Designing a minibinder against a bacterial HNH endonuclease

The surface that the binder covers on this bacterial HNH endonuclease takes in a helix rich in lysine and arginine, along with neighboring loops that carry tryptophans. The binder, 81 residues long, starts out meeting it with a helix, three strands and a loop. All structures and binding outcomes described here are computed predictions, and none comes from an experiment.

Target sequence: MYAEKVNSNKKWSWQDVEGAENLTAKQRKQIKELAVNSGEIPTINMKQGTKYPDFKEADVIYKVDGKPVIKDLPESLWTKTDKEQFKWLDSQLPDGIRPEGYTWHHSEVSGKMELVEFGIHNSTWHTGGRAPGNWANAPR

Starting binder sequence: SLEEERQRRLEIIKKIGKRIALRIYEEHYGPVDLEDVKIDVSAEEDRDENGNKVYSVVAEVMVKNEEGDPSHVFIDFTIRA

The predicted pose of the binder on its target:
């Protein structure tokens, strides 16, 4: 079931969704719309007047001591690969280990990285720091 | 036949749609390696608000990159006939 795959916060493919692998892109989009409209998956709004997702508002950012985990990536790492950036970011967590089911989102604010639930982050139409003209635009 | 010509045109529109979808994706999320991208496209004939023929396109962009990139996103747009 689609919502189940998104909410698992694990990698998935349409082959893993019974009856959906042979559907068209339009039909698959309708499945996503139904899941959002029913409340089965989170709704992600864009920040006022922008195309940047408000993951904080949606309460999908990992919390330590009740506070969303948002880290400042050192400027020397801004144009490095995801692997290099995420290795450093993970080292800044209390245990040095990224919690399962989360990934790092490049926010639109220079250097600001948000630790967001994997499923909704990867299925949300959005933009961020990696986009052309932004602080992290470089090969991943 | 007329139906064969319609289907051939829809296939052309789908190819154009894939290129547009990739451009829109990279404009929002940054560059992506084409080897890591699969794009499925639905296209159908439609009319705009003035009655002009257009093609309504829904593209699903699926990226194998499992870190920071959106890997299951939908992009909608029209292509003028």
């Amino acid at each position: 079931m689609y919502a189940e795959k998104v909410n698992s916060n694990k990698k998935w493919s349409w082959q893993d969704v019974e009856g959906a692998e042979n559907l068209t892109a339009k039909q698959r989009k309708q499945i996503k719309e139904l899941a959002v409209n029913s409340g089965e998956i989170p709704t992600i709004n864009m920040k006022q007047g922008t195309k940047y997702p408000d993951f904080k508002e949606a309460d999908v950012i990992y919390k330590v001591d009740g506070k969303p985990v948002i880290k400042d990536l050192p400027e020397s790492l801004w144009t490095k690969t995801d692997k290099e950036q995420f290795k450093w970011l993970d080292s800044q967590l209390p245990d040095g280990i990224r919690p399962e089911g989360y990934t790092w989102h490049h926010s639109e604010v220079s250097g600001k990285m948000e630790l967001v639930e994997f499923g909704i982050h990867n299925s949300t139409w959005h933009t961020g720091g990696r986009a052309p003209g932004n602080w992290a635009n470089a090969p991943r | 036949s007329l139906e064969e010509e319609r289907q051939r045109r829809l296939e052309i529109i789908k190819k154009i749609g894939k290129r547009i979808a990739l451009r829109i994706y990279e404009e929002h999320y940054g560059p992506v390696d084409l080897e890591d991208v699969k794009i499925d496209v639905s296209a159908e004939e439609d009319r705009d608000e003035n009655g002009n023929k257009v093609y309504s396109v829904v593209a699903e962009v699926m990226v194998k990159n499992e870190e920071g990139d959106p890997s299951h996103v939908f992009i909608d747009f029209t292509i003028r006939a």

The first design changes glutamate 26 to aspartate and glycine 68 to arginine in the starting binder, the initial running best. Glu26, in the helix, grazes target Pro132, and Gly68, in a loop, lies near target Asp82 and Phe86. Would this variant be predicted to bind better or worse? Neither; about the same, so it is set aside. Arg68 rests against target Asp82 and Arg140, where attraction to one may cancel repulsion from the other.

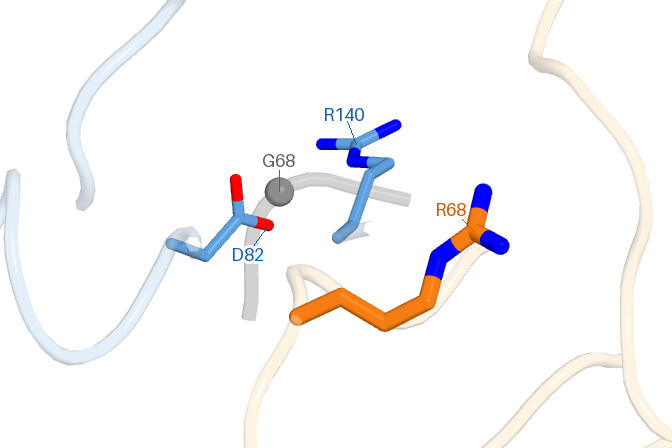
Glycine 68 to arginine, with the old binder overlaid on the new pose, the old residue gray, the new orange, and target Asp82 and Arg140 blue. Only one of the repeated predictions is pictured each time, with dashes for its possible hydrogen bonds; some don't hold up in repeat predictions, and the text doesn't count them.

Next come serine 42 to phenylalanine and serine 71 to leucine. Both strand serines make hydrogen bonds, Ser42 to the backbone of target Ala25 and Lys26, and Ser71 to target Asn122. True or false: this design is predicted to bind less tightly than the running best? False; binding is roughly equal. Phe42 lies against target Thr24 and Lys26, and Leu71 against Asn122, so packing may compensate for the lost hydrogen bonds.

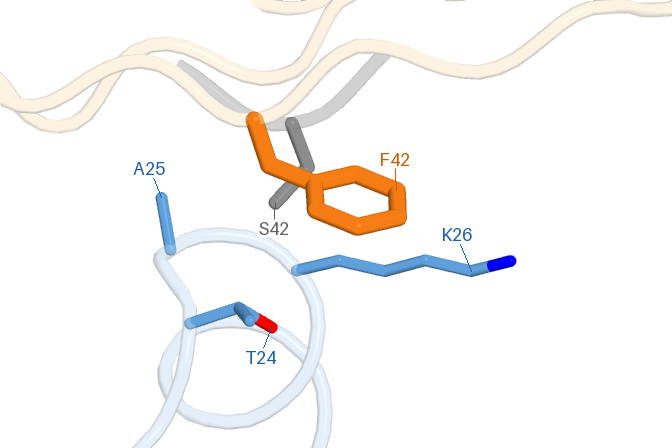
Serine 42 to phenylalanine, with target Thr24, Ala25 and Lys26.

Another design pairs histidine 28 to threonine with alanine 59 to tryptophan. His28, in the helix, presses against target Trp125 and Thr127, while strand residue Ala59 skims target Ala25. Is this bad news for predicted binding? Yes, it is, and the starting binder stays. Thr28 keeps the same partners and Trp59 hardly reaches the target, so the contacts do not explain the loss.

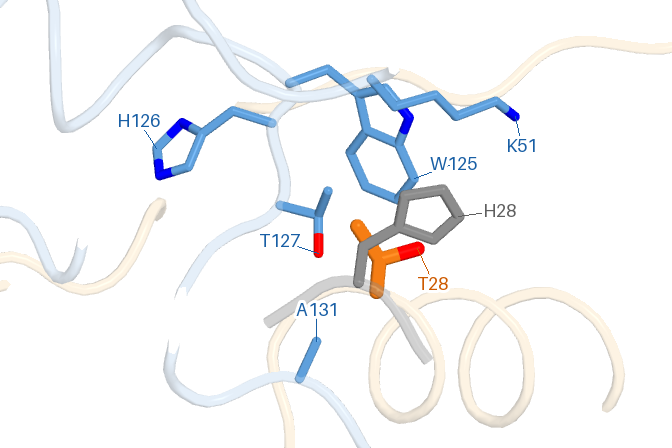
Histidine 28 to threonine, with target Trp125, His126 and Thr127.

The binder's loop residue Pro31 only brushes the target around Ala138 and Pro139, as Ala59 does at Ala25. Could proline 31 to serine with alanine 59 to serine cost the binder some grip? No, the modelled grip stays as before. Ser31 has no lasting target contact and Ser59 remains marginal, so there is probably little to lose here.

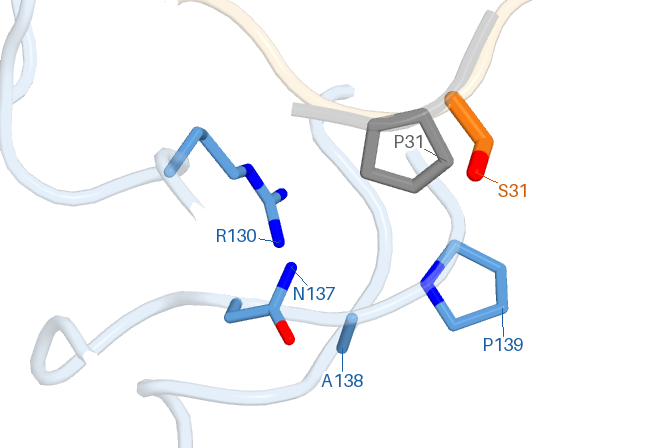
Proline 31 to serine, with target Arg130, Asn137, Ala138 and Pro139.

Arg19, in the binder's helix, makes no consistent contact with the target. Would changing arginine 19 to glutamate make predicted binding better or worse? Neither. Glu19 also stays clear of the target, which probably explains why reversing the charge matters so little.

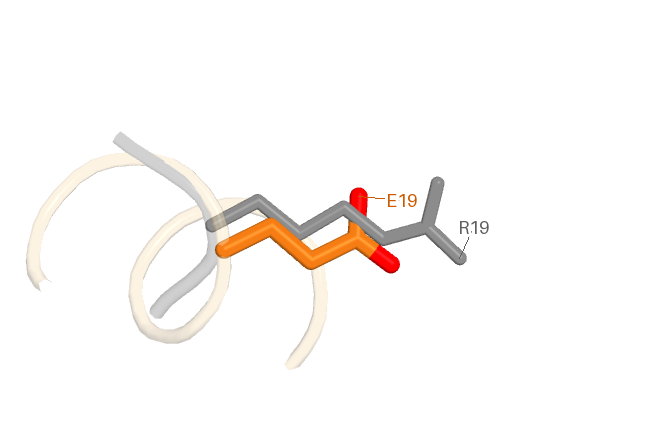
Arginine 19 to glutamate, with no target residue close enough to draw.

The following design combines aspartate 69 to asparagine with phenylalanine 74 to glycine. Loop residue Asp69 forms a salt bridge with target Arg140, and strand residue Phe74 lies across target Arg28, Lys29 and Lys32. True or false: predicted binding weakens? True, and both substitutions are dropped. Asn69 moves to target Lys11 and Phe118, while Gly74 scarcely touches anything. Losing the bridge, the ring's packing or both could be responsible.

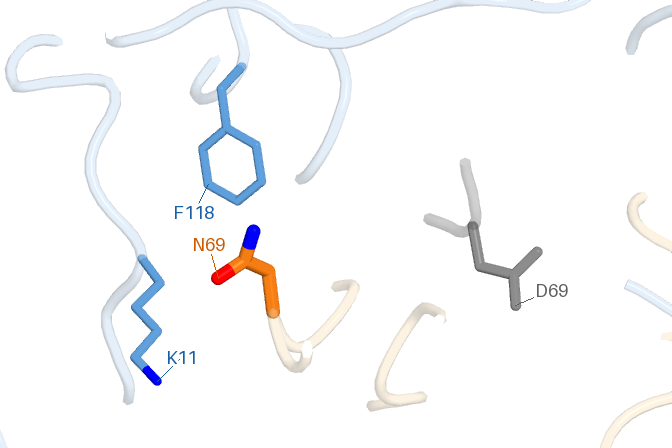
Aspartate 69 to asparagine, with the old binder overlaid on the new pose beside target Lys11 and Phe118.

The binder's helix residue Glu27 skirts target Thr127, Ala131 and Pro132, and its strand residue Asp76 forms a salt bridge with target Lys29. Is glutamate 27 to methionine with aspartate 76 to serine bad news for predicted binding? No, neither good nor bad. Met27 stays peripheral and Ser76 gives up the bridge, which suggests that this charge pair is dispensable.

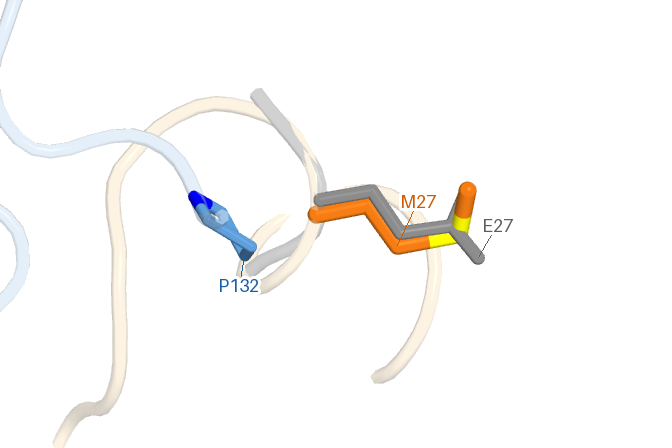
Glutamate 27 to methionine, with target Pro132.

Now glutamate 26 to lysine accompanies histidine 72 to methionine. Glu26 grazes target Pro132, while His72, on the third strand, leans on target Trp12 and hydrogen-bonds to its backbone. Could the pair cost some grip? No, the predicted grip tightens, and this becomes the running best. Met72 touches both Trp12 and Trp14 of the target and retains a backbone bond to Asn122. A flexible, nonpolar chain plausibly suits these rings, although Lys26, still peripheral, may contribute. Binder Pro31 also settles against target Pro139.

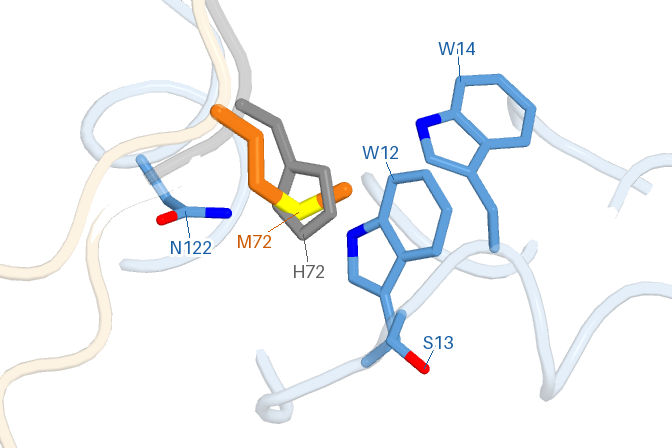
Histidine 72 to methionine, with target Trp12, Ser13, Trp14 and Asn122.

In this new running best, loop residue Glu66 forms a salt bridge with target Lys11. Would a design changing glutamate 66 to tryptophan bind better or worse? Neither, by prediction, so it is not kept. Trp66 lies against target Asp82 and Lys83 instead, apparently trading one contact for another of similar worth.

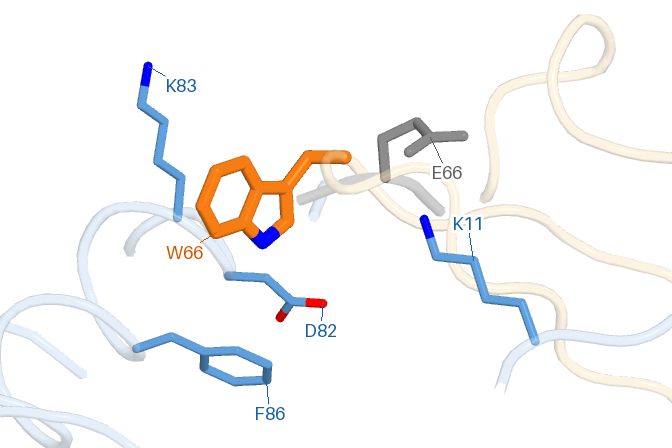
Glutamate 66 to tryptophan, with target Lys11, Asp82, Lys83 and Phe86.

Consider histidine 28 to leucine with serine 71 to threonine. His28 sits against target Trp125 and Thr127, and Ser71 bonds through its backbone to target Asn122. True or false: this design is predicted to bind less tightly? True, far less tightly. Leu28 keeps those partners, but Thr71 nearly loses Asn122. That loss, or a poorer fit without the histidine ring, may be the cause.

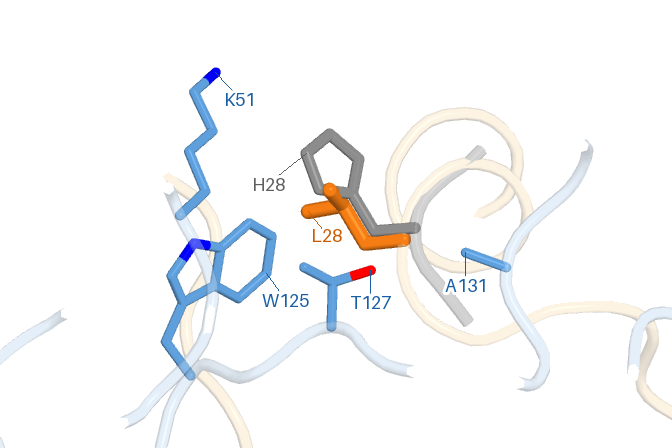
Histidine 28 to leucine, with target Lys51, Trp125, Thr127 and Ala131.

On the binder's strands, Glu44 and Asp76 form salt bridges with target Lys26 and Lys29, respectively. Is glutamate 44 to tyrosine with aspartate 76 to tryptophan bad news for predicted binding? Yes, very bad news. The rings still touch the lysines but cannot balance their charge. Since serine is tolerated at 76, the likelier causes are the lost Glu44 bridge or the bulk of tryptophan.

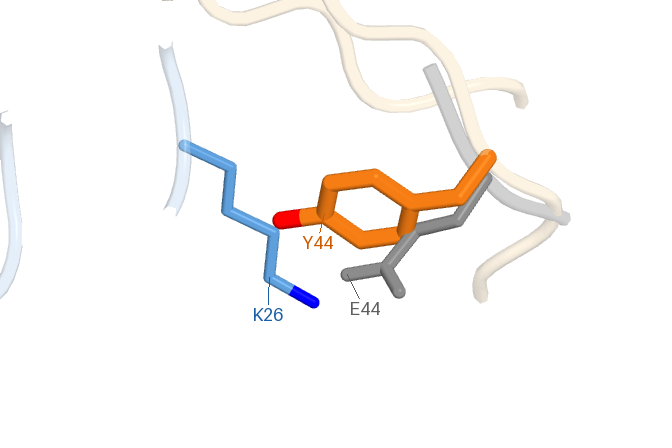
Glutamate 44 to tyrosine, with target Lys26.

Binder His28 contacts target Trp125 and Thr127, and Pro31 now rests on target Ala138 and Pro139. Could histidine 28 to threonine with proline 31 to glutamate loosen the grip? Yes, the computed grip loosens greatly. Thr28 keeps those contacts, while Glu31 leaves its patch and just grazes target Arg140. Every design lacking His28 has fared worse, hinting that its ring matters, though none changes it alone.

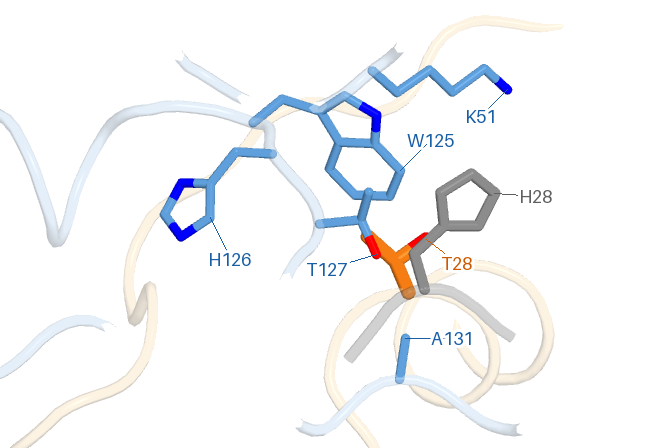
Histidine 28 to threonine, with target Lys51, Trp125 and Thr127.

The next design joins proline 31 to glutamine with phenylalanine 74 to histidine. Pro31 covers target Ala138 and Pro139, and Phe74 covers target Arg28, Lys29 and Lys32. Would predicted binding be better or worse? Worse than the running best. Both replacements keep these contacts, and His74 even adds hydrogen bonds to target Ala25, Lys29 and Lys32. Perhaps the hydrocarbon stems of the basic side chains prefer a nonpolar ring, or proline's rigidity is missed.

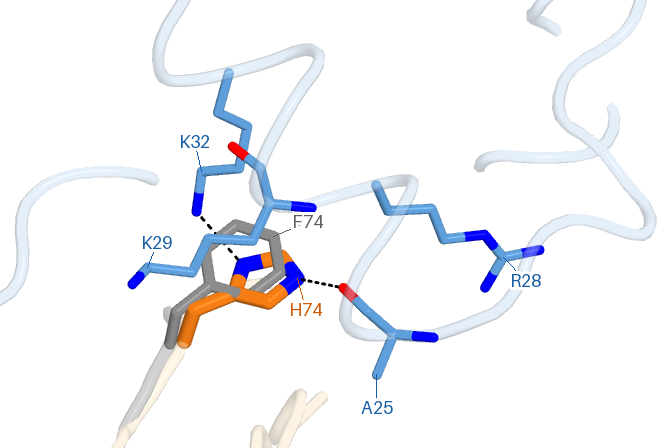
Phenylalanine 74 to histidine, with target Ala25, Arg28, Lys29 and Lys32.

Binder Met72 nestles against target Trp12 and Trp14. True or false: changing methionine 72 to phenylalanine weakens predicted binding? True, so methionine stays. Phe72 reaches the same tryptophans and keeps the backbone bond to target Asn122, but neighboring binder Ser71 loses its own bond to that residue. A rigid ring may fit less comfortably here than a chain that can bend.

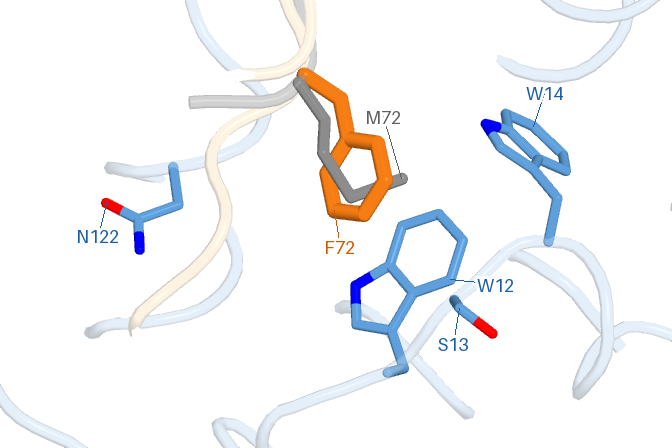
Methionine 72 to phenylalanine, with target Trp12, Ser13, Trp14 and Asn122.

Take proline 31 to valine with alanine 59 to threonine, where Pro31 lies on target Ala138 and Pro139 and Ala59 skims target Ala25. Is that bad news for predicted binding? Yes, and by a wide margin. Val31 abandons the patch, and Thr59 stays marginal. The lost packing may matter, as serine's harmless showing at 31 comes from a binder without it, but threonine could share the blame.

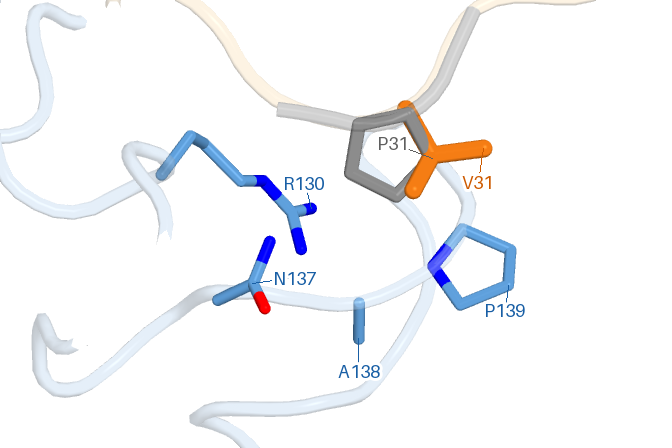
Proline 31 to valine, with target Arg130, Asn137, Ala138 and Pro139.

Tyr29, in the binder's helix, lies against target Trp125 and His126 and hydrogen-bonds to the target backbone at Thr124 and His126. Could tyrosine 29 to lysine cost some grip? No, the predicted grip tightens, giving a new running best. The lysine touches Trp125, hydrogen-bonds to His126 and keeps a backbone bond to target Arg140, despite their like charges. Binder Tyr25 and Val73 gain contacts with target Trp125 and Ser123, respectively, so the slimmer chain may let the surfaces settle together.

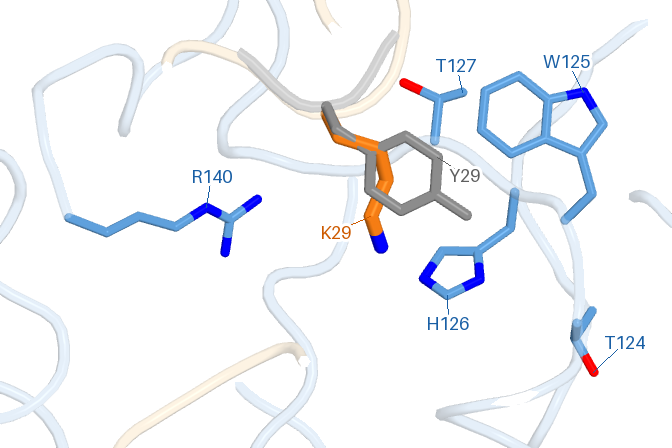
Tyrosine 29 to lysine, with target Thr124, Trp125, His126 and Arg140.

In the binder's loop, Glu67 rests on target Asp82 and Lys83, and Pro70 on target Phe118. Would glutamate 67 to phenylalanine with proline 70 to serine bind better or worse? Better, by prediction, and both join the running best. Phe67 lies against Lys83, Ser70 hydrogen-bonds to target Asn122, and binder Asn65 gains a backbone bond to target Lys11. Removing an acid beside Asp82 and freeing the loop could each help.

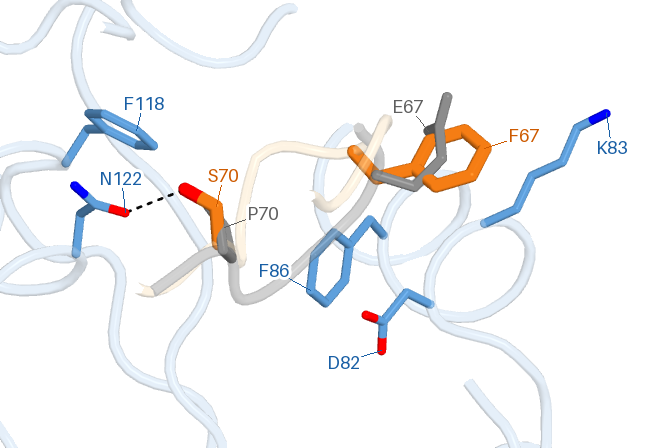
Glutamate 67 to phenylalanine and proline 70 to serine, with target Asp82, Lys83, Phe118 and Asn122.

Binder Ser42 hydrogen-bonds to the backbone of target Ala25 and Lys26, and Phe67 covers target Lys83. True or false: serine 42 to tyrosine with phenylalanine 67 to aspartate weakens predicted binding? True, severely. The binder shifts on the target, with Tyr42 meeting target Trp14 and Arg28 and Asp67 hardly reaching Lys83. An earlier design tolerates phenylalanine at 42, so bulk alone seems insufficient as an explanation, and the acid at 67 may contribute.

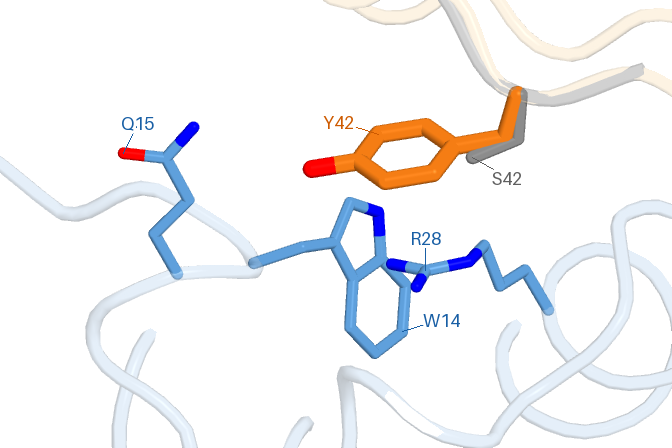
Serine 42 to tyrosine, with the old binder overlaid on the new pose beside target Trp14, Gln15 and Arg28.

The binder's loop residue Asp69 holds a salt bridge with target Arg140. Is aspartate 69 to leucine bad news for predicted binding? Yes, it is, and aspartate stays. Leu69 finds no stable partner on the target. The missing bridge is the likely reason, consistent with the earlier decline when asparagine occupies this position.

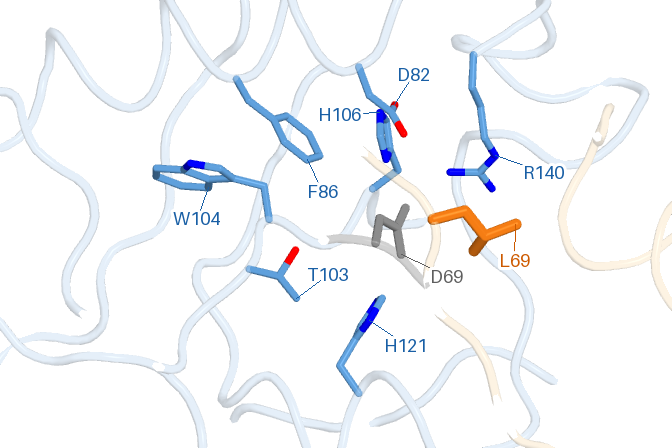
Aspartate 69 to leucine, with target residues including Asp82, His121 and Arg140.

The best design overall carries glutamate 26 to lysine, tyrosine 29 to lysine, glutamate 67 to phenylalanine, proline 70 to serine and histidine 72 to methionine. It is predicted to bind far better than the starting binder, and its interface is modelled with confidence.

Final binder sequence: SLEEERQRRLEIIKKIGKRIALRIYKEHKGPVDLEDVKIDVSAEEDRDENGNKVYSVVAEVMVKNEFGDSSMVFIDFTIRA

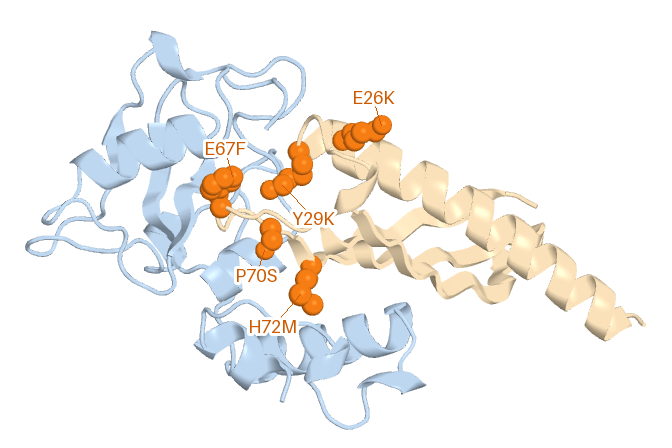
The whole final complex, with the target pale blue, the binder pale orange and the side chains that differ from the start as orange spheres.

What, then, does this target want from a binder? Along its basic helix, the predictions favor acids combined with nonpolar packing. Binder Asp40 and Glu60 pair with target Arg28, and Glu44 with target Lys26, while binder Val58 and Phe74 lie against the helix and Ser42 bonds to its backbone. Target Trp12 and Trp14 favor a flexible, nonpolar methionine at binder position 72, and target Arg140 favors an acid at 69.

Around target Trp125, the favored binder packs Ile24, Tyr25, His28, Val73 and Ile75, with lysine preferred to tyrosine at 29. Paired substitutions give less certain support for keeping His28 and Pro31, for a nonpolar ring at 67, and for a small hydrogen-bonding residue at 70 facing target Asn122.

The predictions argue against phenylalanine at 72 and leucine at 69. More tentatively, they also disfavor replacing Phe74, exchanging the acids at both 44 and 76 for aromatic rings, and combining tyrosine at 42 with aspartate at 67.